# Designing a minibinder against a ModE-family regulator

The surface this binder covers has two parts: the exposed edge of a β-strand and, beside it, a helical stretch rich in leucine and phenylalanine. It belongs to a putative ModE-family transcriptional regulator from Bacteroidia, and the sequence here may be just one domain of that protein.

Target sequence: MKNPSFNMAAELSFYREGEIFLSNLQIRLMKQVILDGSIHAAAKNLKMSYQHAWHLLDKVNRLSPLPVVIRQKGGRDGGGCVVSNYGLKLIRTFEAKEIALKEFLANNKADFDTCFF

Starting minibinder, 74 residues: DFIRLSFHIDSDGRTVYMRLEVDDNFRAKFRVSSDGDDFSTAAEDGIYRFFSKLSREEREFIRRVVEFARLLLS

Modelled complex:
């Protein structure tokens, strides 16, 4: 890189029906639900409101052909959640595409610097 | 349904925000904002104005970025 102050970041998002379906945020939230077993705990650990976390996951479910996050009736801690096998597939697919994007940016960073600065 | 790539590029105190969207028909929309980061009304005009200022080499590079985004969609 010839420009010492040049920094670049890119974010990948998928949209369905004009609404955001998946981004790094939804994936991090789903992964946190896997770790914590509940939306409430996952939201707290990601420093977002429960209402925001619930709306993100509800939208992912609505935009998916199969359930992604499933509420467990009568779970410990007042209604736990799990990520379905389909949800795990979405996580793996999204993260593979994020890796591909990061590699593309790294391999083309000089061209970005040349073309825009 | 579409994929969006959102770029945040900083160089020497200048910031460029770029947004590339590719839909299910692999049609691409490219938007650029130098300040303010608001793309609400600049979709068609912003792309048109931005591309008219690019060199041939810069347009070719953007084409490669669009092609990469199409691969991510598939």
């Amino acid at each position: 890189m010839k420009n010492p102050s040049f920094n670049m970041a890119a974010e990948l998002s998928f949209y369905r029906e004009g609404e955001i379906f998946l981004s790094n945020l939804q994936i991090r939230l789903m992964k946190q639900v896997i770790l914590d077993g509940s939306i409430h705990a996952a939201a707290k650990n990601l420093k977002m409101s429960y209402q925001h976390a619930w709306h993100l996951l509800d939208k992912v479910n609505r935009l998916s052909p199969l359930p992604v996050v499933i509420r467990q009736k009568g779970g410990r801690d007042g209604g736990g959640c799990v990520v379905s096998n389909y949800g795990l597939k979405l996580i793996r697919t999204f993260e593979a595409k994020e890796i591909a994007l990061k590699e593309f940016l790294a391999n083309n960073k000089a061209d970005f610097d040349t073309c825009f600065f | 349904d579409f994929i969006r790539l959102s770029f945040h590029i900083d160089s020497d105190g200048r910031t460029v925000y770029m947004r590339l969207e590719v839909d299910d028909n692999f049609r691409a929309k490219f938007r650029v904002s130098s300040d303010g980061d608001d793309f609400s009304t600049a979709a068609e005009d912003g792309i048109y104005r931005f591309f008219s200022k690019l060199s041939r080499e810069e347009r070719e590079f953007i084409r490669r970025v669009v092609e990469f985004a199409r691969l991510l969609l598939s």

The binder's first strand pairs with the target strand through backbone hydrogen bonds, while its second strand and second helix rest against the helical stretch. All structures and effects here come from comparing computed models of the complex, and none is measured. Each step mutates the baseline, the best design so far, and its mutations are carried forward only if they improve on it.

## The paired strand and its ends

Step 1 is D1M. Binder Asp1, in the loop leading into the first strand, lies against target Arg16 and hydrogen-bonds to the backbone of target Glu17. The predicted effect is negative. Methionine touches target Phe14 and Arg16, but the hydrogen bond is gone and contacts shift elsewhere. A polar, negatively charged residue probably suits this spot beside an arginine better.

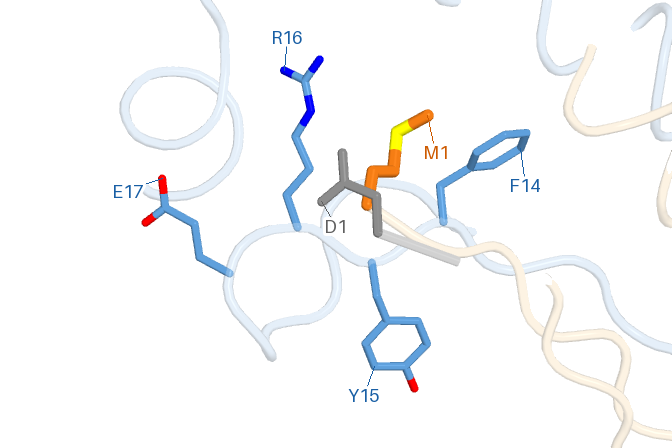
D1M, with the old side chain in gray, the new one in orange, and target Phe14, Tyr15, Arg16 and Glu17 in blue. Dashes in these pictures mark polar contacts in a single prediction; the description keeps to bonds found in a majority of the models.

Step 2, D10S, lies toward the other end of the strand, where binder Asp10 pairs its backbone with target Asn7. The mutation is predicted to strengthen binding and enters the baseline. Serine keeps the same pairing, while target Phe116 now meets binder Ile9 in place of binder Phe61. The local contacts do not explain the gain, though serine generally fits a β-strand better than aspartate does.

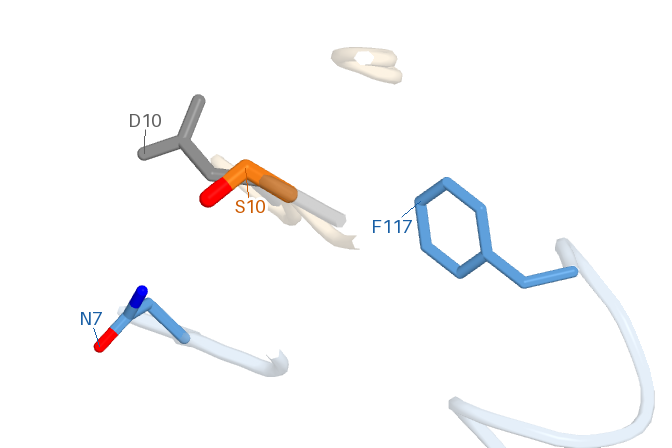
D10S, shown with target Asn7 and Phe117.

## Aromatic rings facing the helical stretch

Step 3 is F7I. Binder Phe7 reaches from the middle of the first strand to target Ala10, Leu105 and Phe112. The change is strongly disfavored by the calculation, which no longer places the binder reliably. Isoleucine is hydrophobic and comfortable in a strand, so the likely problem is shape: it may be too short to bridge the target's strand and helical stretch.

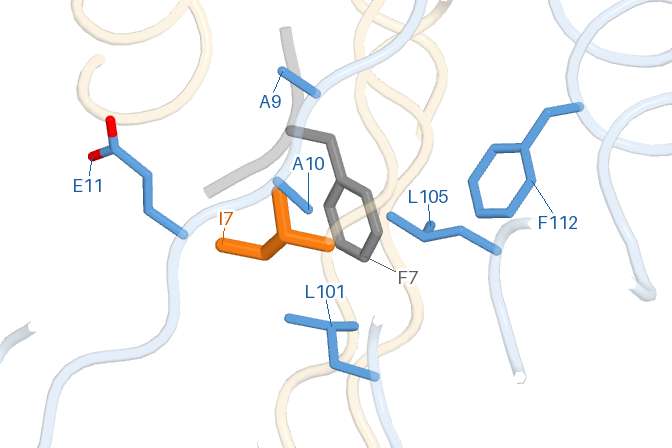
F7I laid onto the earlier design's pose, near target Ala10, Leu101, Leu105 and Phe112.

Step 4, F68H, moves to the second helix, where binder Phe68 sits against target Ala100, Leu101 and Phe104. It is predicted to be highly deleterious, and no trustworthy arrangement of the complex emerges. Histidine keeps a ring, but a smaller one, with nitrogens that would probably lack hydrogen-bond partners on this nonpolar patch.

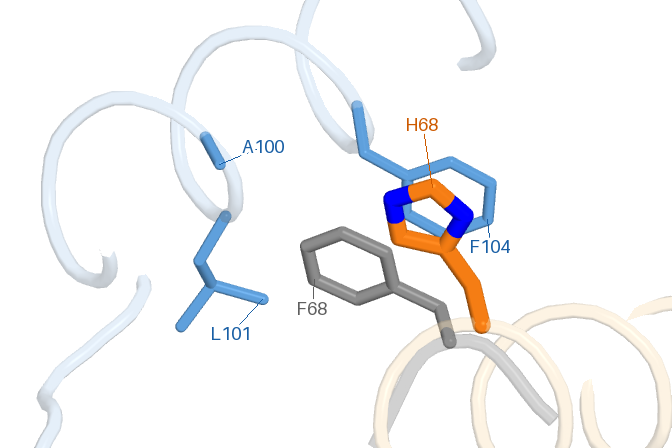
F68H beside target Ala100, Leu101 and Phe104.

## Both faces of the paired strand

Step 5 is R4K. Binder Arg4 pairs its backbone with target Ser13, and both rests on and hydrogen-bonds to target Tyr15. The predicted effect is strongly negative. Lysine retains all these interactions; farther away, binder Ser11 loses its hydrogen bond to target Asn3 and binder Phe61 regains target Phe116. These shifts hardly explain so large a penalty, but positive charge alone appears insufficient at position 4.

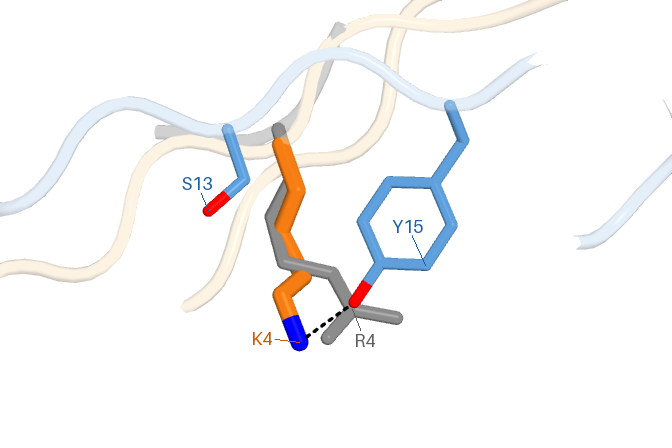
R4K with target Ser13 and Tyr15.

Step 6 combines F2L+F68H. Binder Phe2 pairs with the backbone of target Tyr15 and lies against that residue, while binder Phe68 covers target Ala100, Leu101 and Phe104. The pair is predicted to weaken binding greatly, leaving the binder's position uncertain. F68H did as much alone, so this step says little about leucine at position 2, except that it offers no rescue.

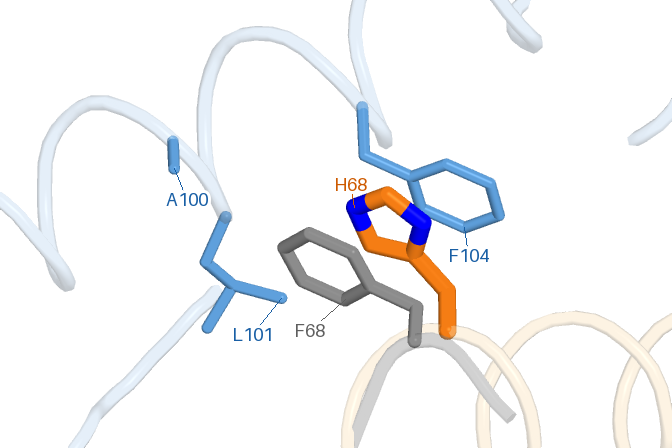
The F68H mutation of step 6, with target Ala100, Leu101 and Phe104.

Step 7 is H8Y+I9M. Binder His8 makes a backbone pairing with target Ala9, and binder Ile9 contacts target Phe6, Phe116 and Phe117. The calculation strongly disfavors the combination. The binder docks differently: its Tyr8 meets target Ser13, Tyr15 and Ile20, while its Met9 pairs with target Ser13 and Tyr15 and touches target Phe14 and Lys97. Losing the original strand alignment probably accounts for the penalty, but neither mutation can be blamed individually.

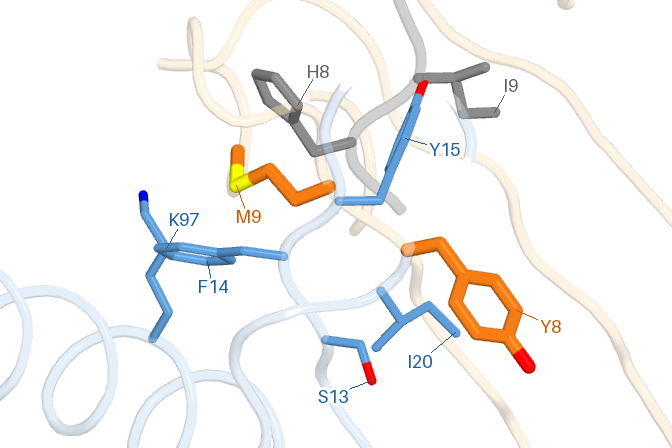
H8Y+I9M, with the old binder laid onto the new pose, near target Ser13, Phe14, Tyr15, Ile20 and Lys97.

Step 8, F2Y+R4E, changes binder Phe2 and Arg4, which both lean on target Tyr15. It is predicted to be highly deleterious. Both new residues preserve the old contacts, and binder Arg64 adds a hydrogen bond to target Asn108, so the contacts give no explanation. Losing arginine is a plausible cause, given R4K, although the tyrosine may also contribute.

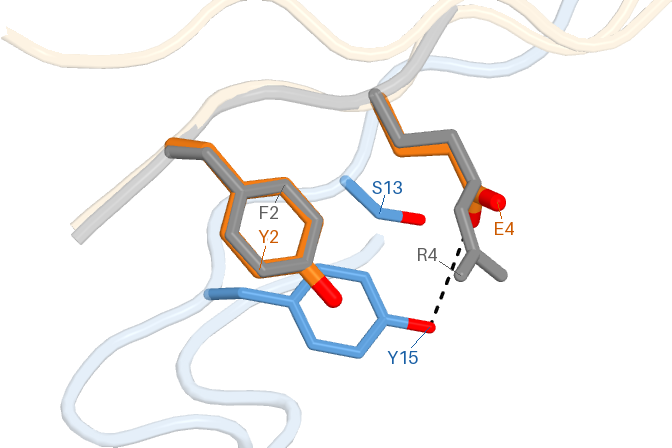
F2Y+R4E around target Ser13 and Tyr15.

Step 9 is S11G. Binder Ser11 ends the first strand, hydrogen-bonding to target Asn3 and touching target Phe6 and Phe117. The mutation is predicted to weaken binding. Glycine only grazes those rings, binder Ile9 loses target Phe6, and binder Asp12 no longer hydrogen-bonds to target Ser5. Removing the side chain and freeing the backbone probably loosens this end of the strand.

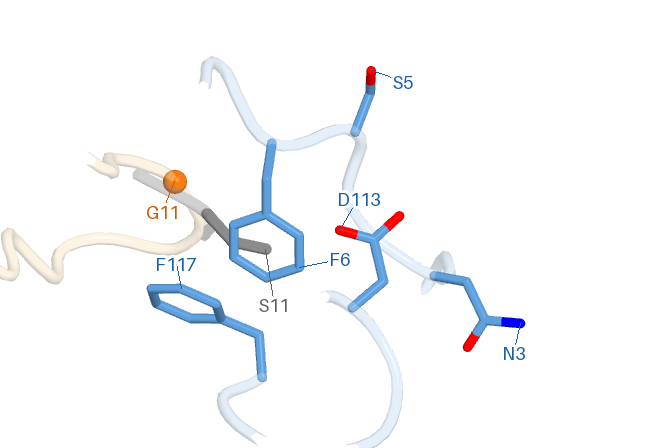
S11G among target Asn3, Ser5, Phe6, Asp113 and Phe117.

## Aliphatic side chains on the binder's sheet

Step 10 is L5T+E58Q. Binder Leu5, on the first strand, contacts target Leu12 and Leu101; binder Glu58, on the second helix, touches target Cys115. The predicted effect is strongly negative, with no dependable placement of the binder. A small, polar threonine between the target leucines is the likelier cause on chemical grounds, but the mutations are not tested separately.

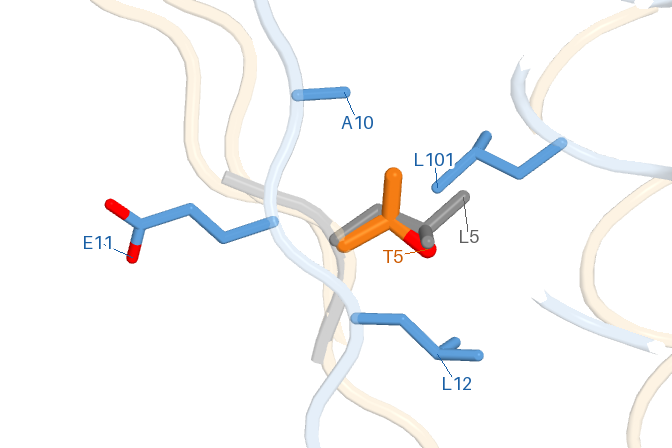
L5T with target Ala10, Glu11, Leu12 and Leu101.

Step 11, V16A, concerns the second strand, where binder Val16 touches target Phe116 and Phe117 in the baseline. It is strongly disfavored by the calculation, and the docking becomes uncertain. Alanine probably leaves a gap against these rings, and it may also support the strand less well than β-branched valine.

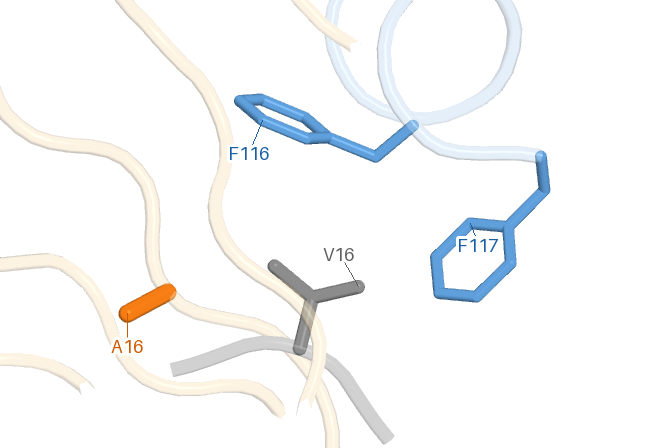
V16A laid onto the earlier design's pose, beside target Phe116 and Phe117.

## Around target Tyr15

Step 12 is F2R, replacing the binder ring that lies against target Tyr15. This is predicted to be deleterious. Arginine keeps both the backbone pairing and the packing, and binder Asp1 even gains a salt bridge to target Arg16. The contacts leave the loss unexplained, though phenylalanine may make a better partner for the tyrosine ring.

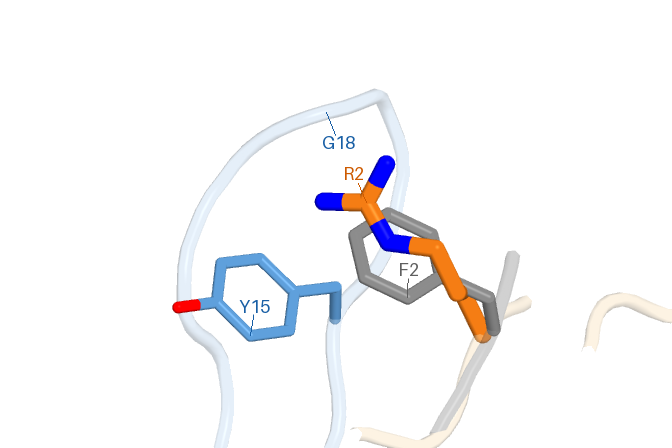
F2R near target Tyr15 and Gly18.

Step 13, R4V, returns to binder Arg4 and its contacts with target Ser13 and Tyr15. It is predicted to weaken binding substantially. Valine keeps the backbone pairing and still touches target Tyr15, but loses the hydrogen bond to it. Elsewhere, binder Asp1 and Arg64 gain polar contacts, while binder Ile9 and Ser11 lose contacts. The missing bond to tyrosine cannot be the whole story at position 4, since lysine and glutamate kept it. What all these replacements lack is arginine's flat guanidinium group, which may lie especially well against an aromatic ring.

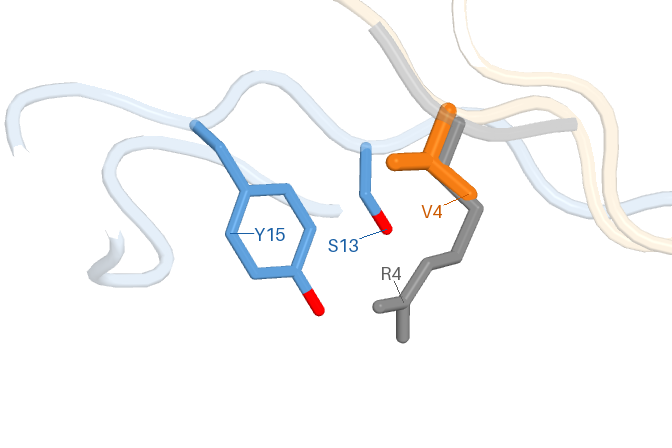
R4V with target Ser13 and Tyr15.

## Along the helical stretch to the target's C-terminus

Step 14 is F61L+L72G, both in the second helix. Binder Phe61 contacts target Asn108, Asp111, Phe112 and Cys115, while binder Leu72 touches target Lys97 and hydrogen-bonds to it through its backbone. The pair is predicted to be highly deleterious, and the complex cannot be modelled with confidence. Both side chains shrink, and glycine tends to fray helices, so either or both could be responsible.

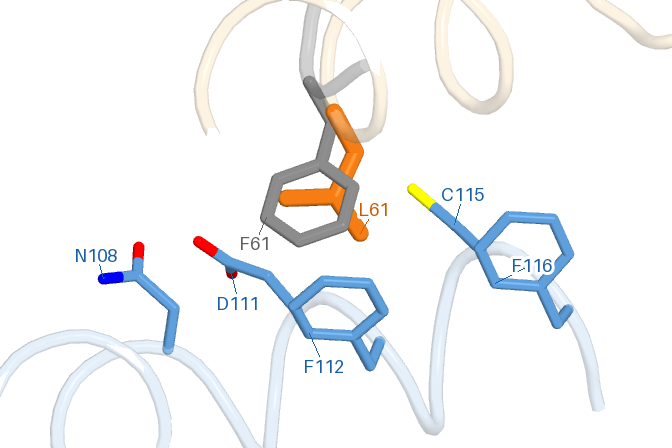
F61L among target Asn108, Asp111, Phe112, Cys115 and Phe116.

Step 15 is I9M+S11K. Binder Ile9 touches target Phe6, Phe116 and Phe117; binder Ser11 touches target Phe6 and Phe117 and hydrogen-bonds to target Asn3. The predicted effect is positive, and both mutations join D10S in the baseline. Methionine keeps isoleucine's partners and also reaches target Met8 and Phe112. Lysine lies along target Ser5, Phe6 and Phe117 and forms a salt bridge with target Asp113. The bond to target Asn3 goes, as does the backbone bond from binder Asp12 to target Ser5.

Fuller hydrophobic packing and the new charge pair plausibly outweigh those losses, though the credit cannot be divided. I9M also appeared in the disfavored pair of step 7, a reminder that the result for a pair is no verdict on either member.

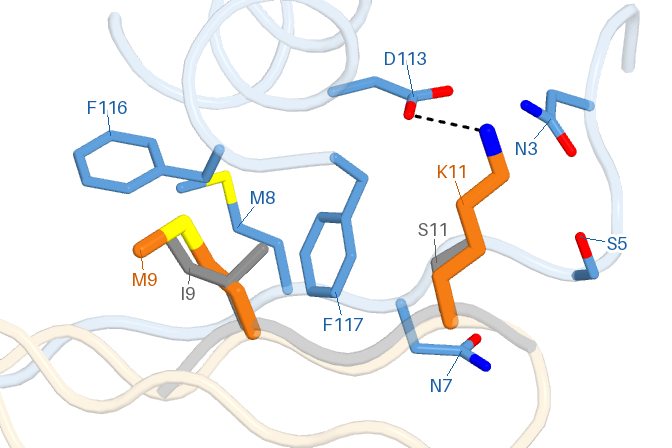
I9M+S11K with target Ser5, Met8, Asp113, Phe116 and Phe117.

## The binder's N-terminus

Step 16 applies D1M to this baseline, in which binder Asp1 still contacts target Arg16 and the backbone of target Glu17. The calculation strongly disfavors it. The binder settles in a different position, its Met1 pairing with target Asn7 and Ala9 and touching target Met8 and Phe112. As in step 1, a polar anchor is lost, and here the hydrophobic terminus may also encourage a competing strand alignment.

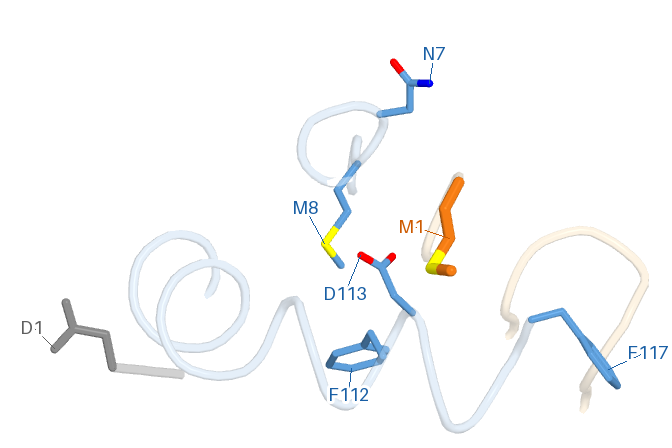
D1M, with the old binder laid onto the new pose, near target Asn7, Met8, Phe112, Asp113 and Phe117.

Step 17 is D1M+R14K, changing binder Asp1, beside target Arg16 and Glu17, together with binder Arg14, which rests on target Phe117 from the second strand. The predicted effect is strongly negative. The binder again relocates, with its Met1 paired to target Asn7 and Ala9 and touching target Phe112, while its Lys14 finds no consistent partner. D1M alone produces a similar shift, so the effect of R14K remains unknown.

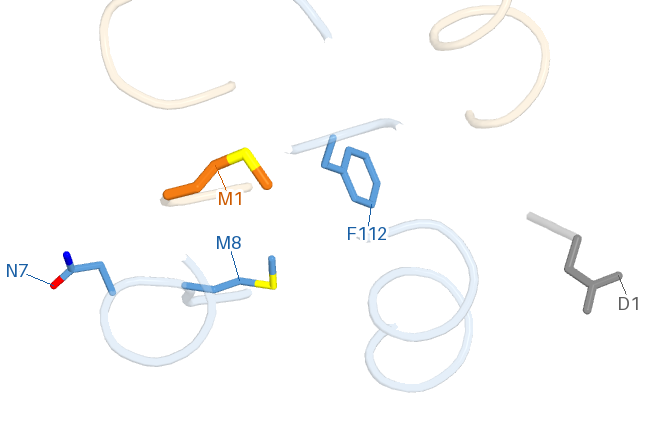
The D1M mutation of step 17, with the old binder laid onto the new pose, near target Asn7, Met8 and Phe112.

## The interface as a whole

The best design is that of step 15, carrying I9M+D10S+S11K. Its interface is modelled with confidence, and the calculation strongly favors it over the starting design.

Final sequence: DFIRLSFHMSKDGRTVYMRLEVDDNFRAKFRVSSDGDDFSTAAEDGIYRFFSKLSREEREFIRRVVEFARLLLS

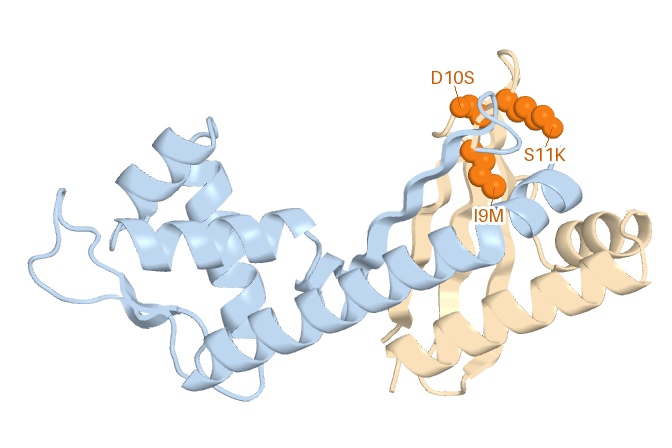
The whole final complex, with the target in pale blue, the binder in pale orange, and the side chains that differ from the start as orange spheres.

The predictions favor a binder that pairs its backbone with the target's edge strand through positions 2, 4, 6, 8 and 10, and covers the neighboring helical stretch with well-fitting hydrophobic side chains. Single mutations support binder Phe7, Val16 and Phe68 in that role; the evidence for binder Leu5, Phe61 and Leu72 comes only from pairs.

Around target Tyr15, the calculation prefers phenylalanine at binder position 2 and specifically arginine at 4, with aspartate at 1 beside target Arg16. At the strand's other end it favors serine at 10, along with the combination of a flexible, hydrophobic methionine at 9 and a lysine at 11 that reaches target Asp113.

By these predictions, the changes to avoid are smaller or more polar side chains in the hydrophobic core, glycine at the end of the paired strand, methionine at the N-terminus, and replacement of binder Arg4, even by lysine.